A binder for this site on the DUF4878 domain-containing protein from Rhodoferax has to cover a greasy, methionine-rich helical surface and the hydrophobic strand residues beside it, while accommodating the glutamate, glutamines and lysines that border them. The binder here is a nanobody (VHH). All structures and binding outcomes described are computational predictions, and none comes from an assay.

Target sequence: MHFTFKPLHILFATGTLLMLSACGGAPSEGDIKTAIEKQMTAEAKGMAQMGGKQASDMMKNLLPEIKSVKKIGCKEDGEKAYKCDVEMEVSQMGNTNKGIAPIRFVKGSDGWIASK

Starting nanobody: EVQLVESGGGLVQAGGSLRLFCAASGFTVDNYLIAWLRQAPGKRREWVALITFLSITLYADSVKDRFTISRDNAKNTVSLQMNSLKPEDTAIYFCARYDGSGNILWGQGTQVTVSS

Here is the predicted structure of the unmutated complex.
Amino acid sequence: MHFTFKPLHILFATGTLLMLSACGGAPSEGDIKTAIEKQMTAEAKGMAQMGGKQASDMMKNLLPEIKSVKKIGCKEDGEKAYKCDVEMEVSQMGNTNKGIAPIRFVKGSDGWIASK
Amino acid sequence: EVQLVESGGGLVQAGGSLRLFCAASGFTVDNYLIAWLRQAPGKRREWVALITFLSITLYADSVKDRFTISRDNAKNTVSLQMNSLKPEDTAIYFCARYDGSGNILWGQGTQVTVSS
């Protein structure tokens, strides 16, 4: 019932794998949050390079925290790419703001990459 | 060739306003962290304001509520509106771009002088 002993040796190799590979579906809300946080981490490193350790420490204390992400909708925007309207709740220095922004996501080898 | 060019600096009386512009060529400003920094005579370069790829803005405490950073994607510029200027705001103002890979592109700077 729950297991097939002919496990993948025929039809699975080609048809199923192609369908999975072709299915590069829109990023999940978790994927979106991870991609945005990666970009923000990279930006914090850039501030350290521009302003030194003291500026970096200020940036780490001032950088917003993403409290939640809501995927309003996504449209395909090229191969393995989606443009999504994303609602984010962001906390900065004890203040919380919520807003919607269009963000493009491209699926790379190491996960989703946020861009515009 | 990628570059940043600052403009809008000059001499202004205390309490006055200036608007600085950072014009980008060879790339689009909305894909990057763009920052304004300043260097006063005899002092280290310090961070002033930044705008992230998500259009989140951060300000140094010394300029908060007086300065506003904004991005104009149609003109491919980032600007710094400076209000209620003080003599201690006298500095060379630089814009900078971080590319996410450790490279920083600096502009040439524009002088702002605030007289009493």
């Amino acid at each position: 019932m729950h297991f097939t002993f002919k496990p993948l040796h025929i039809l699975f190799a080609t048809g199923t794998l192609l369908m999975l590979s072709a299915c590069g579906g829109a990023p999940s809300e978790g994927d979106i949050k991870t991609a945005i946080e990666k970009q923000m981490t990279a930006e914090a490193k850039g501030m350290a390079q521009m302003g030194g350790k003291q500026a970096s420490d200020m940036m780490k204390n001032l950088l917003p925290e993403i409290k939640s992400v809501k995927k309003i909708g996504c449209k395909e925007d090229g191969e393995k790419a989606y443009k999504c309207d994303v609602e984010m709740e962001v906390s900065q220095m004890g203040n919380t703001n919520k807003g919607i922004a269009p963000i493009r996501f491209v699926k790379g080898s190491d996960g989703w990459i946020a861009s515009k | 060739e990628v570059q940043l060019v600052e403009s809008g600096g000059g001499l202004v009386q205390a309490g006055g306003s200036l608007r600085l512009f950072c014009a980008a060529s060879g790339f689009t400003v909305d894909n990057y962290l763009i920052a304004w920094l300043r260097q006063a005579p005899g002092k280290r370069r310090e961070w002033v304001a930044l705008i992230t790829f998500l259009s989140i803005t951060l300000y140094a405490d010394s300029v908060k509520d007086r300065f506003t950073i904004s991005r104009d994607n149609a003109k491919n510029t980032v600007s710094l509106q400076m209000n209620s200027l003080k003599p201690e705001d006298t500095a060379i103002y630089f814009c900078a771009r971080y590319d996410g890979s450790g490279n920083i592109l600096w502009g040439q700077g524009t002088q702002v002088t605030v007289s009493s």

Numbering runs sequentially along each chain and follows no antibody scheme. In the starting model, the nanobody's framework residues Leu37, Trp47 and Trp106 lie against the target's methionines. CDR2 reaches toward the strands, and CDR3 follows the helix from target Ala42 to Met50. Each trial is compared with the parent sequence, meaning the best design up to that point.

Ala35Phe + Ala96Trp is predicted to destabilize the complex severely. In the parent sequence, Ala35 rests against target Met50 and Ala96 just grazes it. The variant has no reliable bound structure, so its contacts are unknown, but there may be too little room near this methionine for both large rings.

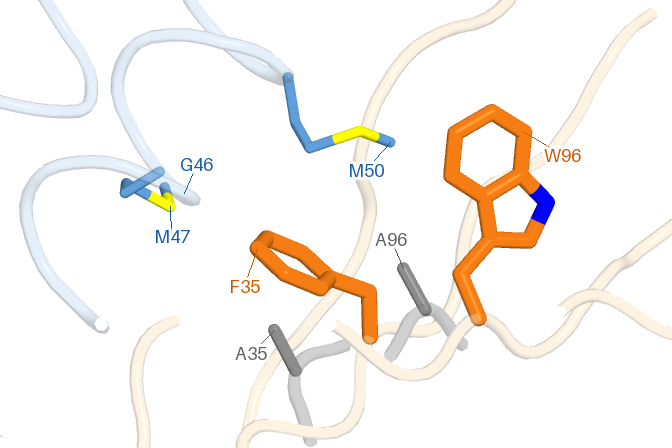
Ala35Phe + Ala96Trp beside target Gly46, Met47 and Met50, with old side chains in gray, new ones in orange and target residues in blue. Here and below, any dashes link polar atoms that lie close in one sampled model; the description keeps to bonds found in a majority of the models.

Leu50Lys + Ala96Val also brings a large predicted destabilization. Binder Leu50, in CDR2, ordinarily lies against target Met47 and Met59. The variant cannot be placed with confidence, although burying a charge among methionines is a plausible cost.

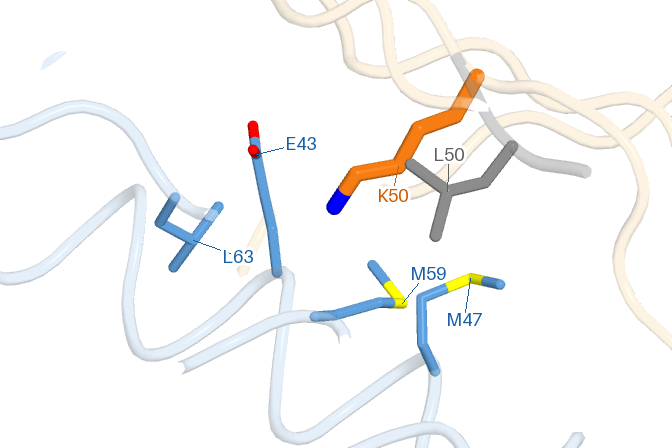
Leu50Lys with target Glu43, Met47, Met59 and Leu63.

With Leu33Ile + Ala35Ile, the complex is predicted to be strongly destabilized. The original CDR1 residues touch target Glu43 and Met50, respectively. Side chains that branch next to the backbone may fit poorly here, but no dependable binding geometry emerges to confirm it.

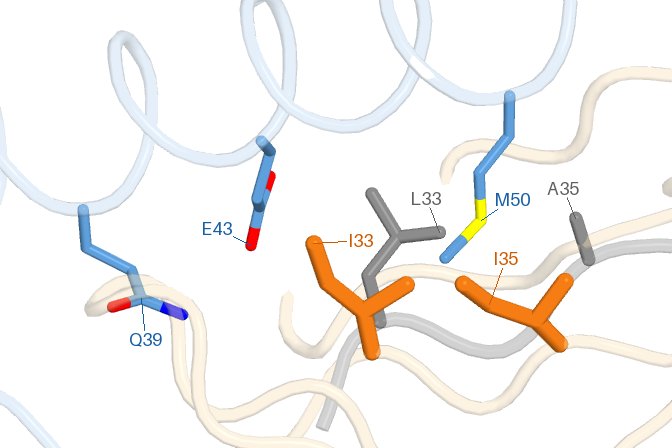
Leu33Ile + Ala35Ile near target Gln39, Glu43 and Met50.

Leu50Phe + Gly100Asn is predicted to stabilize the complex greatly. Binder Phe50 keeps the leucine's contact with target Met47 and trades Met59 for Met50. In CDR3, where glycine only brushed target Ala42, Asn100 hydrogen-bonds to target Gln39. Binder Leu33 also gains contact with target Gly46 and Met47. Aromatic rings suit methionine's polarizable sulfur and amides pair well, so either substitution could contribute. Both enter the parent sequence.

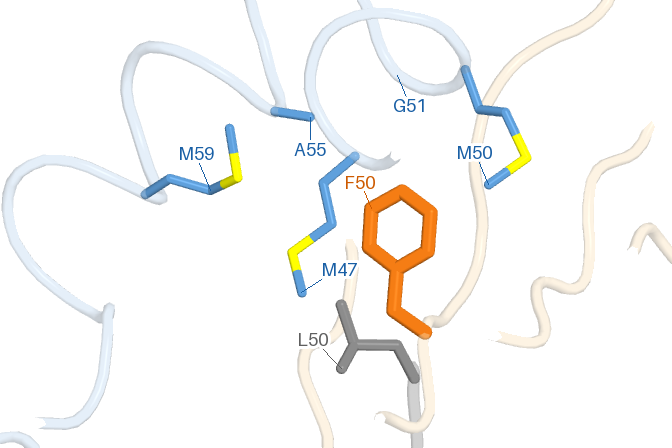
Leu50Phe among target Met47, Met50 and Met59.

The CDR2 pair Ile56Phe + Leu58Ile is predicted to stabilize the complex further. Phe56 retains the contact with target Pro64 and extends to Val90, while Ile58 touches target Met47 and Leu62 just as leucine did. Wider hydrophobic coverage by the ring is a likely benefit, though the effects are not separated. Both substitutions are carried forward.

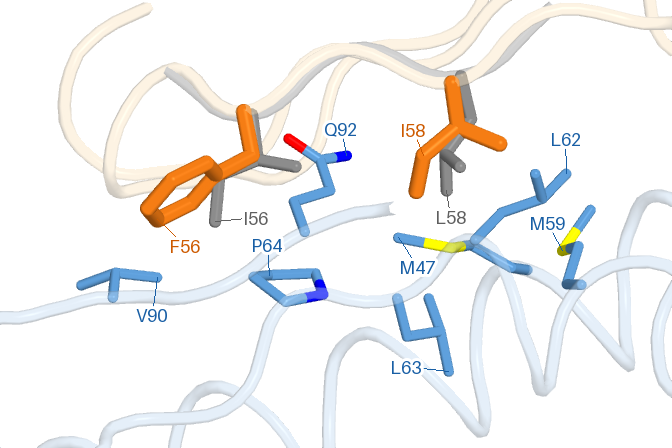
Ile56Phe + Leu58Ile with target Met47, Leu62, Pro64 and Val90.

For Leu54Pro + Asn100Tyr, the prediction is a sharply destabilized complex. Binder Leu54 sits against target Met88 and Ile103, whereas proline scarcely reaches Met88. Its neighbour Phe53 loses both packing and a backbone hydrogen bond with target Lys116. Tyr100 still hydrogen-bonds to target Gln39, so suspicion falls mainly on proline distorting CDR2.

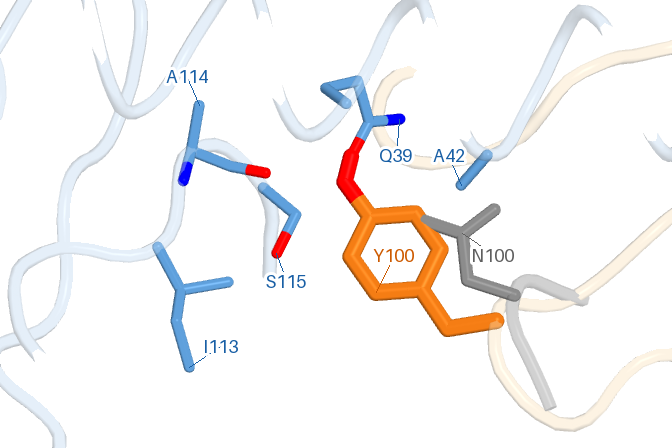
Asn100Tyr beside target Gln39 and Ala42.

Asp30Glu + Phe50Ala is predicted to destabilize the complex. Glu30 adds a salt bridge to target Lys116, but Ala50 gives up the ring's contacts with target Met47, Met50 and Met59. The ion pair apparently cannot make up for the lost hydrophobic packing.

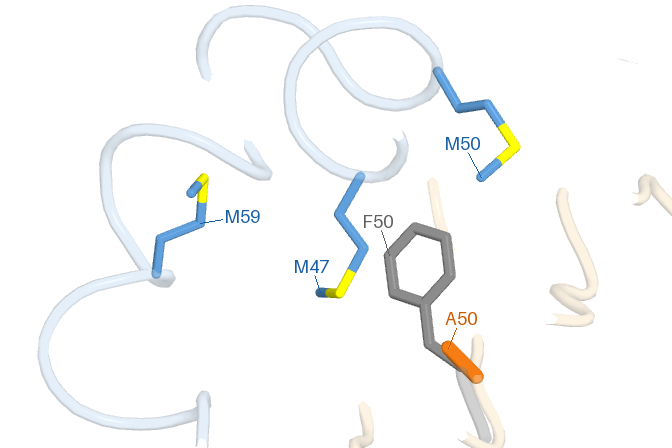
Phe50Ala with target Met47, Met50 and Met59.

Destabilization is also predicted for Asn31Trp + Ile58Phe. Trp31 spreads over target Ile103, Ser115 and Lys116 but forfeits asparagine's hydrogen bond to the Lys116 backbone. Phe58 adds target Met58 and Met59 to the isoleucine's partners, while binder Trp47 loses Met59. The larger residues may be gaining surface at the expense of better-fitting interactions.

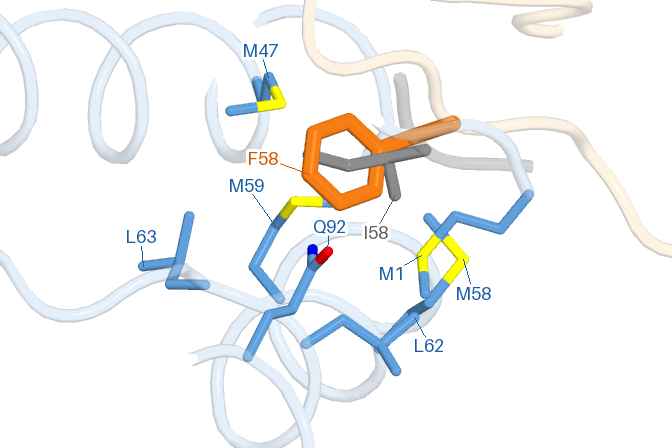
Ile58Phe near target Met47, Met58, Met59 and Leu62.

Leu33Trp + Phe53Trp is predicted to destabilize the complex heavily. Trp33 hydrogen-bonds to target Glu43 and reaches Met59 and Leu63, but leaves Gly46 and Met50. Trp53 loses target Ile103 and the backbone hydrogen bond to Glu43. The nanobody shifts on the target and its Asn31 no longer bonds to target Lys116, which suggests that the added bulk does not fit the original arrangement.

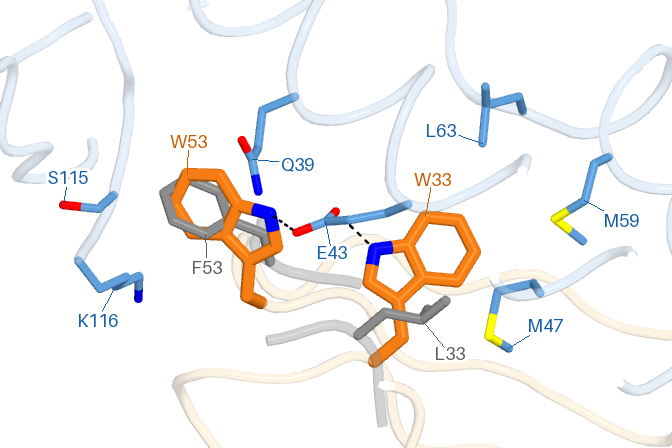
Leu33Trp + Phe53Trp with target Gln39, Glu43, Met47, Met59 and Lys116.

A large predicted destabilization follows Leu33Glu + Thr52Ser + Tyr98Glu. Glu33 puts a negative charge next to target Glu43 and abandons leucine's contacts with Gly46, Met47 and Met50. Ser52 hardly meets target Glu43, against which threonine rested, and Glu98 only skims the helix where tyrosine covered target Gly46. Repulsion and lost packing probably act together.

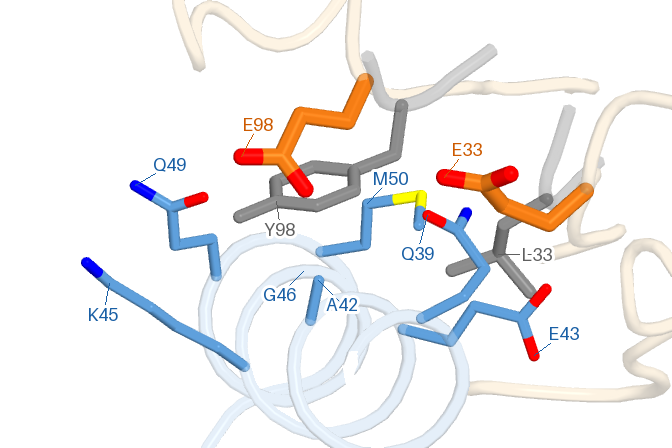
Leu33Glu + Tyr98Glu along target Ala42, Glu43, Gly46, Gln49 and Met50.

Phe53Tyr + Phe56Arg is predicted to destabilize the complex markedly. Tyr53 keeps most of the phenylalanine's interactions, apart from target Ile103. Arg56 exchanges packing against target Pro64 and Val90 for a hydrogen bond to Gln92, and binder Leu54 loses target Met88. The polar bond seems a poor return for uncovering these nonpolar residues.

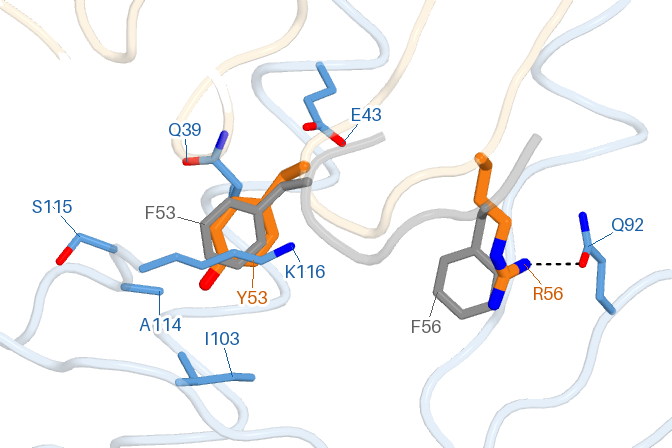
Phe53Tyr + Phe56Arg with target Gln39, Glu43, Gln92, Ile103 and Lys116.

In CDR3, Tyr98Asn + Ile104Pro is predicted to destabilize the complex. Asn98 no longer covers target Gly46, and Pro104 keeps target Met50 but drops Gln49. Binder Asn100, though unchanged, loses its hydrogen bond to target Gln39 and its contact with Ala42, so the disturbance appears to spread along the loop.

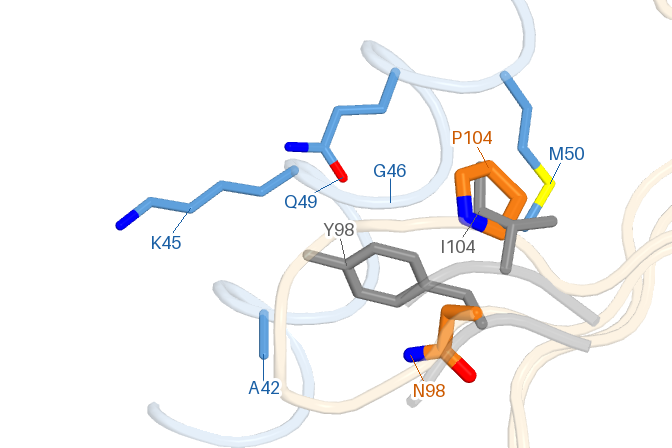
Tyr98Asn + Ile104Pro beside target Gly46, Gln49 and Met50.

The trial of Leu33Ile + Ile58Leu yields a predicted destabilization. Ile33 retains target Glu43, Met47 and Met50 but loses Gly46, while Leu58 adds target Leu63. In the framework, Leu37 parts from target Met50, and Trp47 exchanges target Gly51 and Met59 for Met58. These substitutions only move a methyl branch, which implies that shape matters here as well as hydrophobicity.

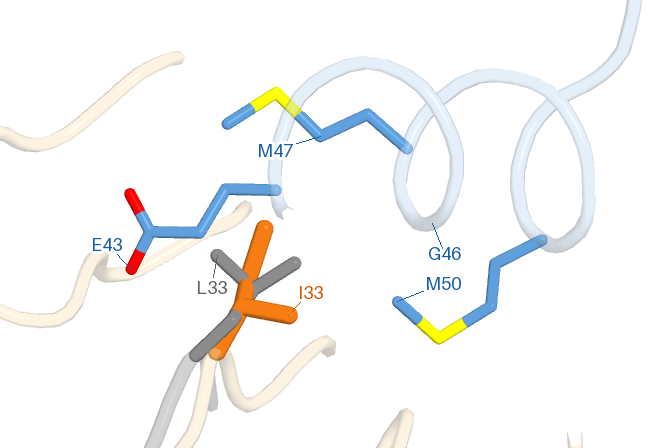
Leu33Ile with target Glu43, Gly46, Met47 and Met50.

Val29Ala + Phe53Leu + Ser55Gly is predicted to stabilize the complex. Leu53 gives up target Ile103 and Ala114 but still touches Gln39, Ser115 and Lys116, and its backbone hydrogen bonds to Glu43 and Lys116 survive. Binder positions 29 and 55 make no lasting target contact before or after. Binder Arg71 is no longer close to the like-charged target Lys116, which may help, and glycine could ease the CDR2 turn, but the contacts offer no firm explanation. All three substitutions join the parent sequence.

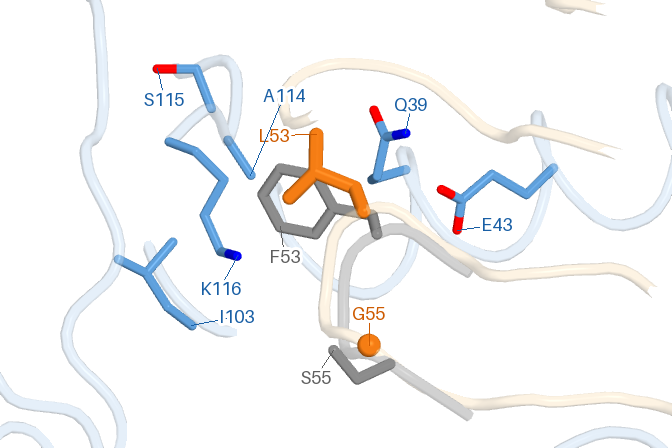
Phe53Leu + Ser55Gly near target Gln39, Glu43, Ser115 and Lys116.

With Ile58Lys + Tyr59Trp, the complex is predicted to be severely destabilized. Binder Ile58 nestles among target Met47, Leu62 and Leu63, of which lysine keeps only Leu62. Trp59 lacks even tyrosine's marginal contact with that residue. The nanobody moves, and its Leu33 loses target Gly46 and Met50. A charge in this hydrophobic patch is the likelier cause.

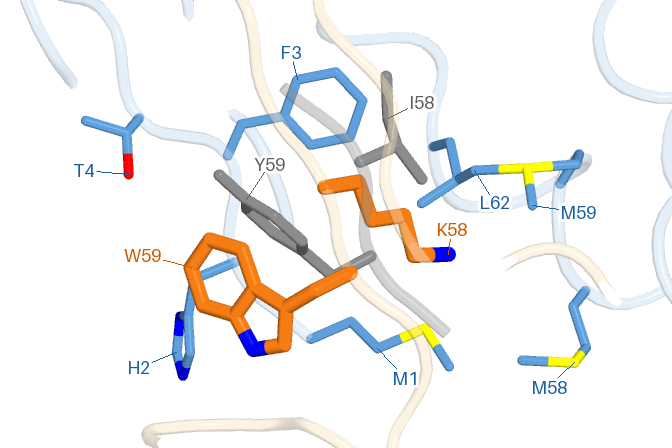
Ile58Lys + Tyr59Trp with target Met58, Met59 and Leu62.

Asn31Ser + Phe56Tyr is predicted to destabilize the complex. Ser31 preserves the hydrogen bond to the backbone of target Lys116 and touches Ser115, but binder Asp30 loses the salt bridge it makes with Lys116 in the parent sequence. Tyr56 holds target Pro64 but not Val90, perhaps because its hydroxyl suits that nonpolar surface poorly. Either loss could matter.

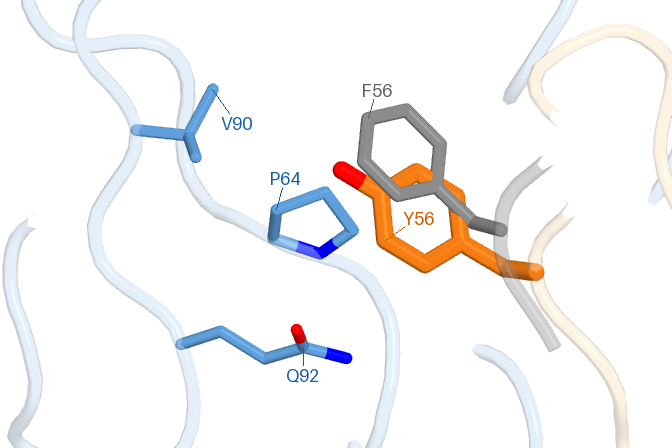
Phe56Tyr beside target Pro64, Val90 and Gln92.

For Leu53Phe + Tyr98Lys, the prediction is again destabilization. The restored Phe53 adds packing against target Glu43 and Ala114. Lys98 stays on target Gly46 but swaps Met50 for Gln49, and binder Asn100 loses contact with target Ala42. Weaker CDR3 packing could be responsible, as could a preference for leucine at position 53.

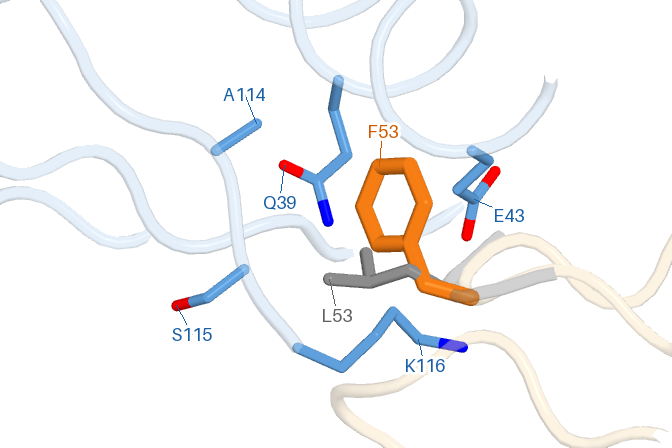
Leu53Phe with target Gln39, Glu43, Ala114, Ser115 and Lys116.

The best design overall carries Val29Ala + Leu50Phe + Phe53Leu + Ser55Gly + Ile56Phe + Leu58Ile + Gly100Asn. It is predicted to form a far more stable complex than the starting nanobody, and its interface is modelled with confidence.

Final nanobody: EVQLVESGGGLVQAGGSLRLFCAASGFTADNYLIAWLRQAPGKRREWVAFITLLGFTIYADSVKDRFTISRDNAKNTVSLQMNSLKPEDTAIYFCARYDNSGNILWGQGTQVTVSS

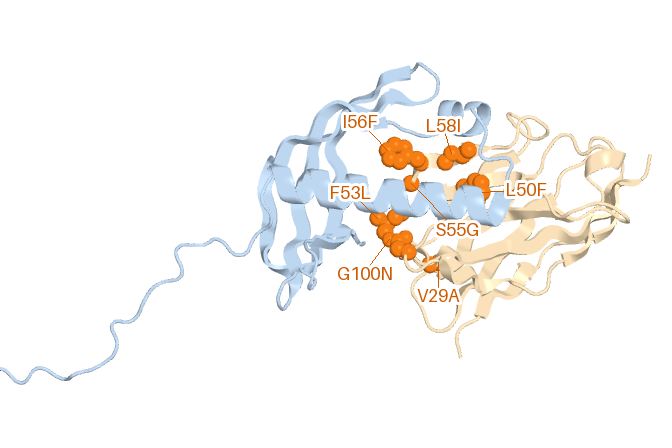
The whole final complex, with the target in pale blue, the binder in pale orange and the side chains that differ from the start as orange spheres.

The predictions favor a closely fitted, uncharged cover for the target's methionine-rich surface, although every trial combines substitutions and so single-position preferences remain inferences. On the binder, that cover comes from an aromatic ring at 50, leucine at 33, a small residue at 35 and isoleucine at 58, supported by Leu37, Trp47, Tyr98 and Ile104. Binder Leu54 extends it to target Met88 and Ile103, and Phe56 to target Pro64 and Val90.

Around this core, the favored design keeps specific polar partners: binder Asn100 for target Gln39, Asp30 and Asn31 for target Lys116, and the backbone of position 53 for target Glu43 and Lys116. Leucine suffices at 53, at least alongside Ala29 and Gly55. The predictions disfavor variants that put charge at binder positions 33, 50, 56, 58 or 98, proline at 54 or 104, or extra bulk at 31, 33, 35 or 96. An added hydrogen bond or salt bridge is not expected to pay when it comes at the cost of hydrophobic packing.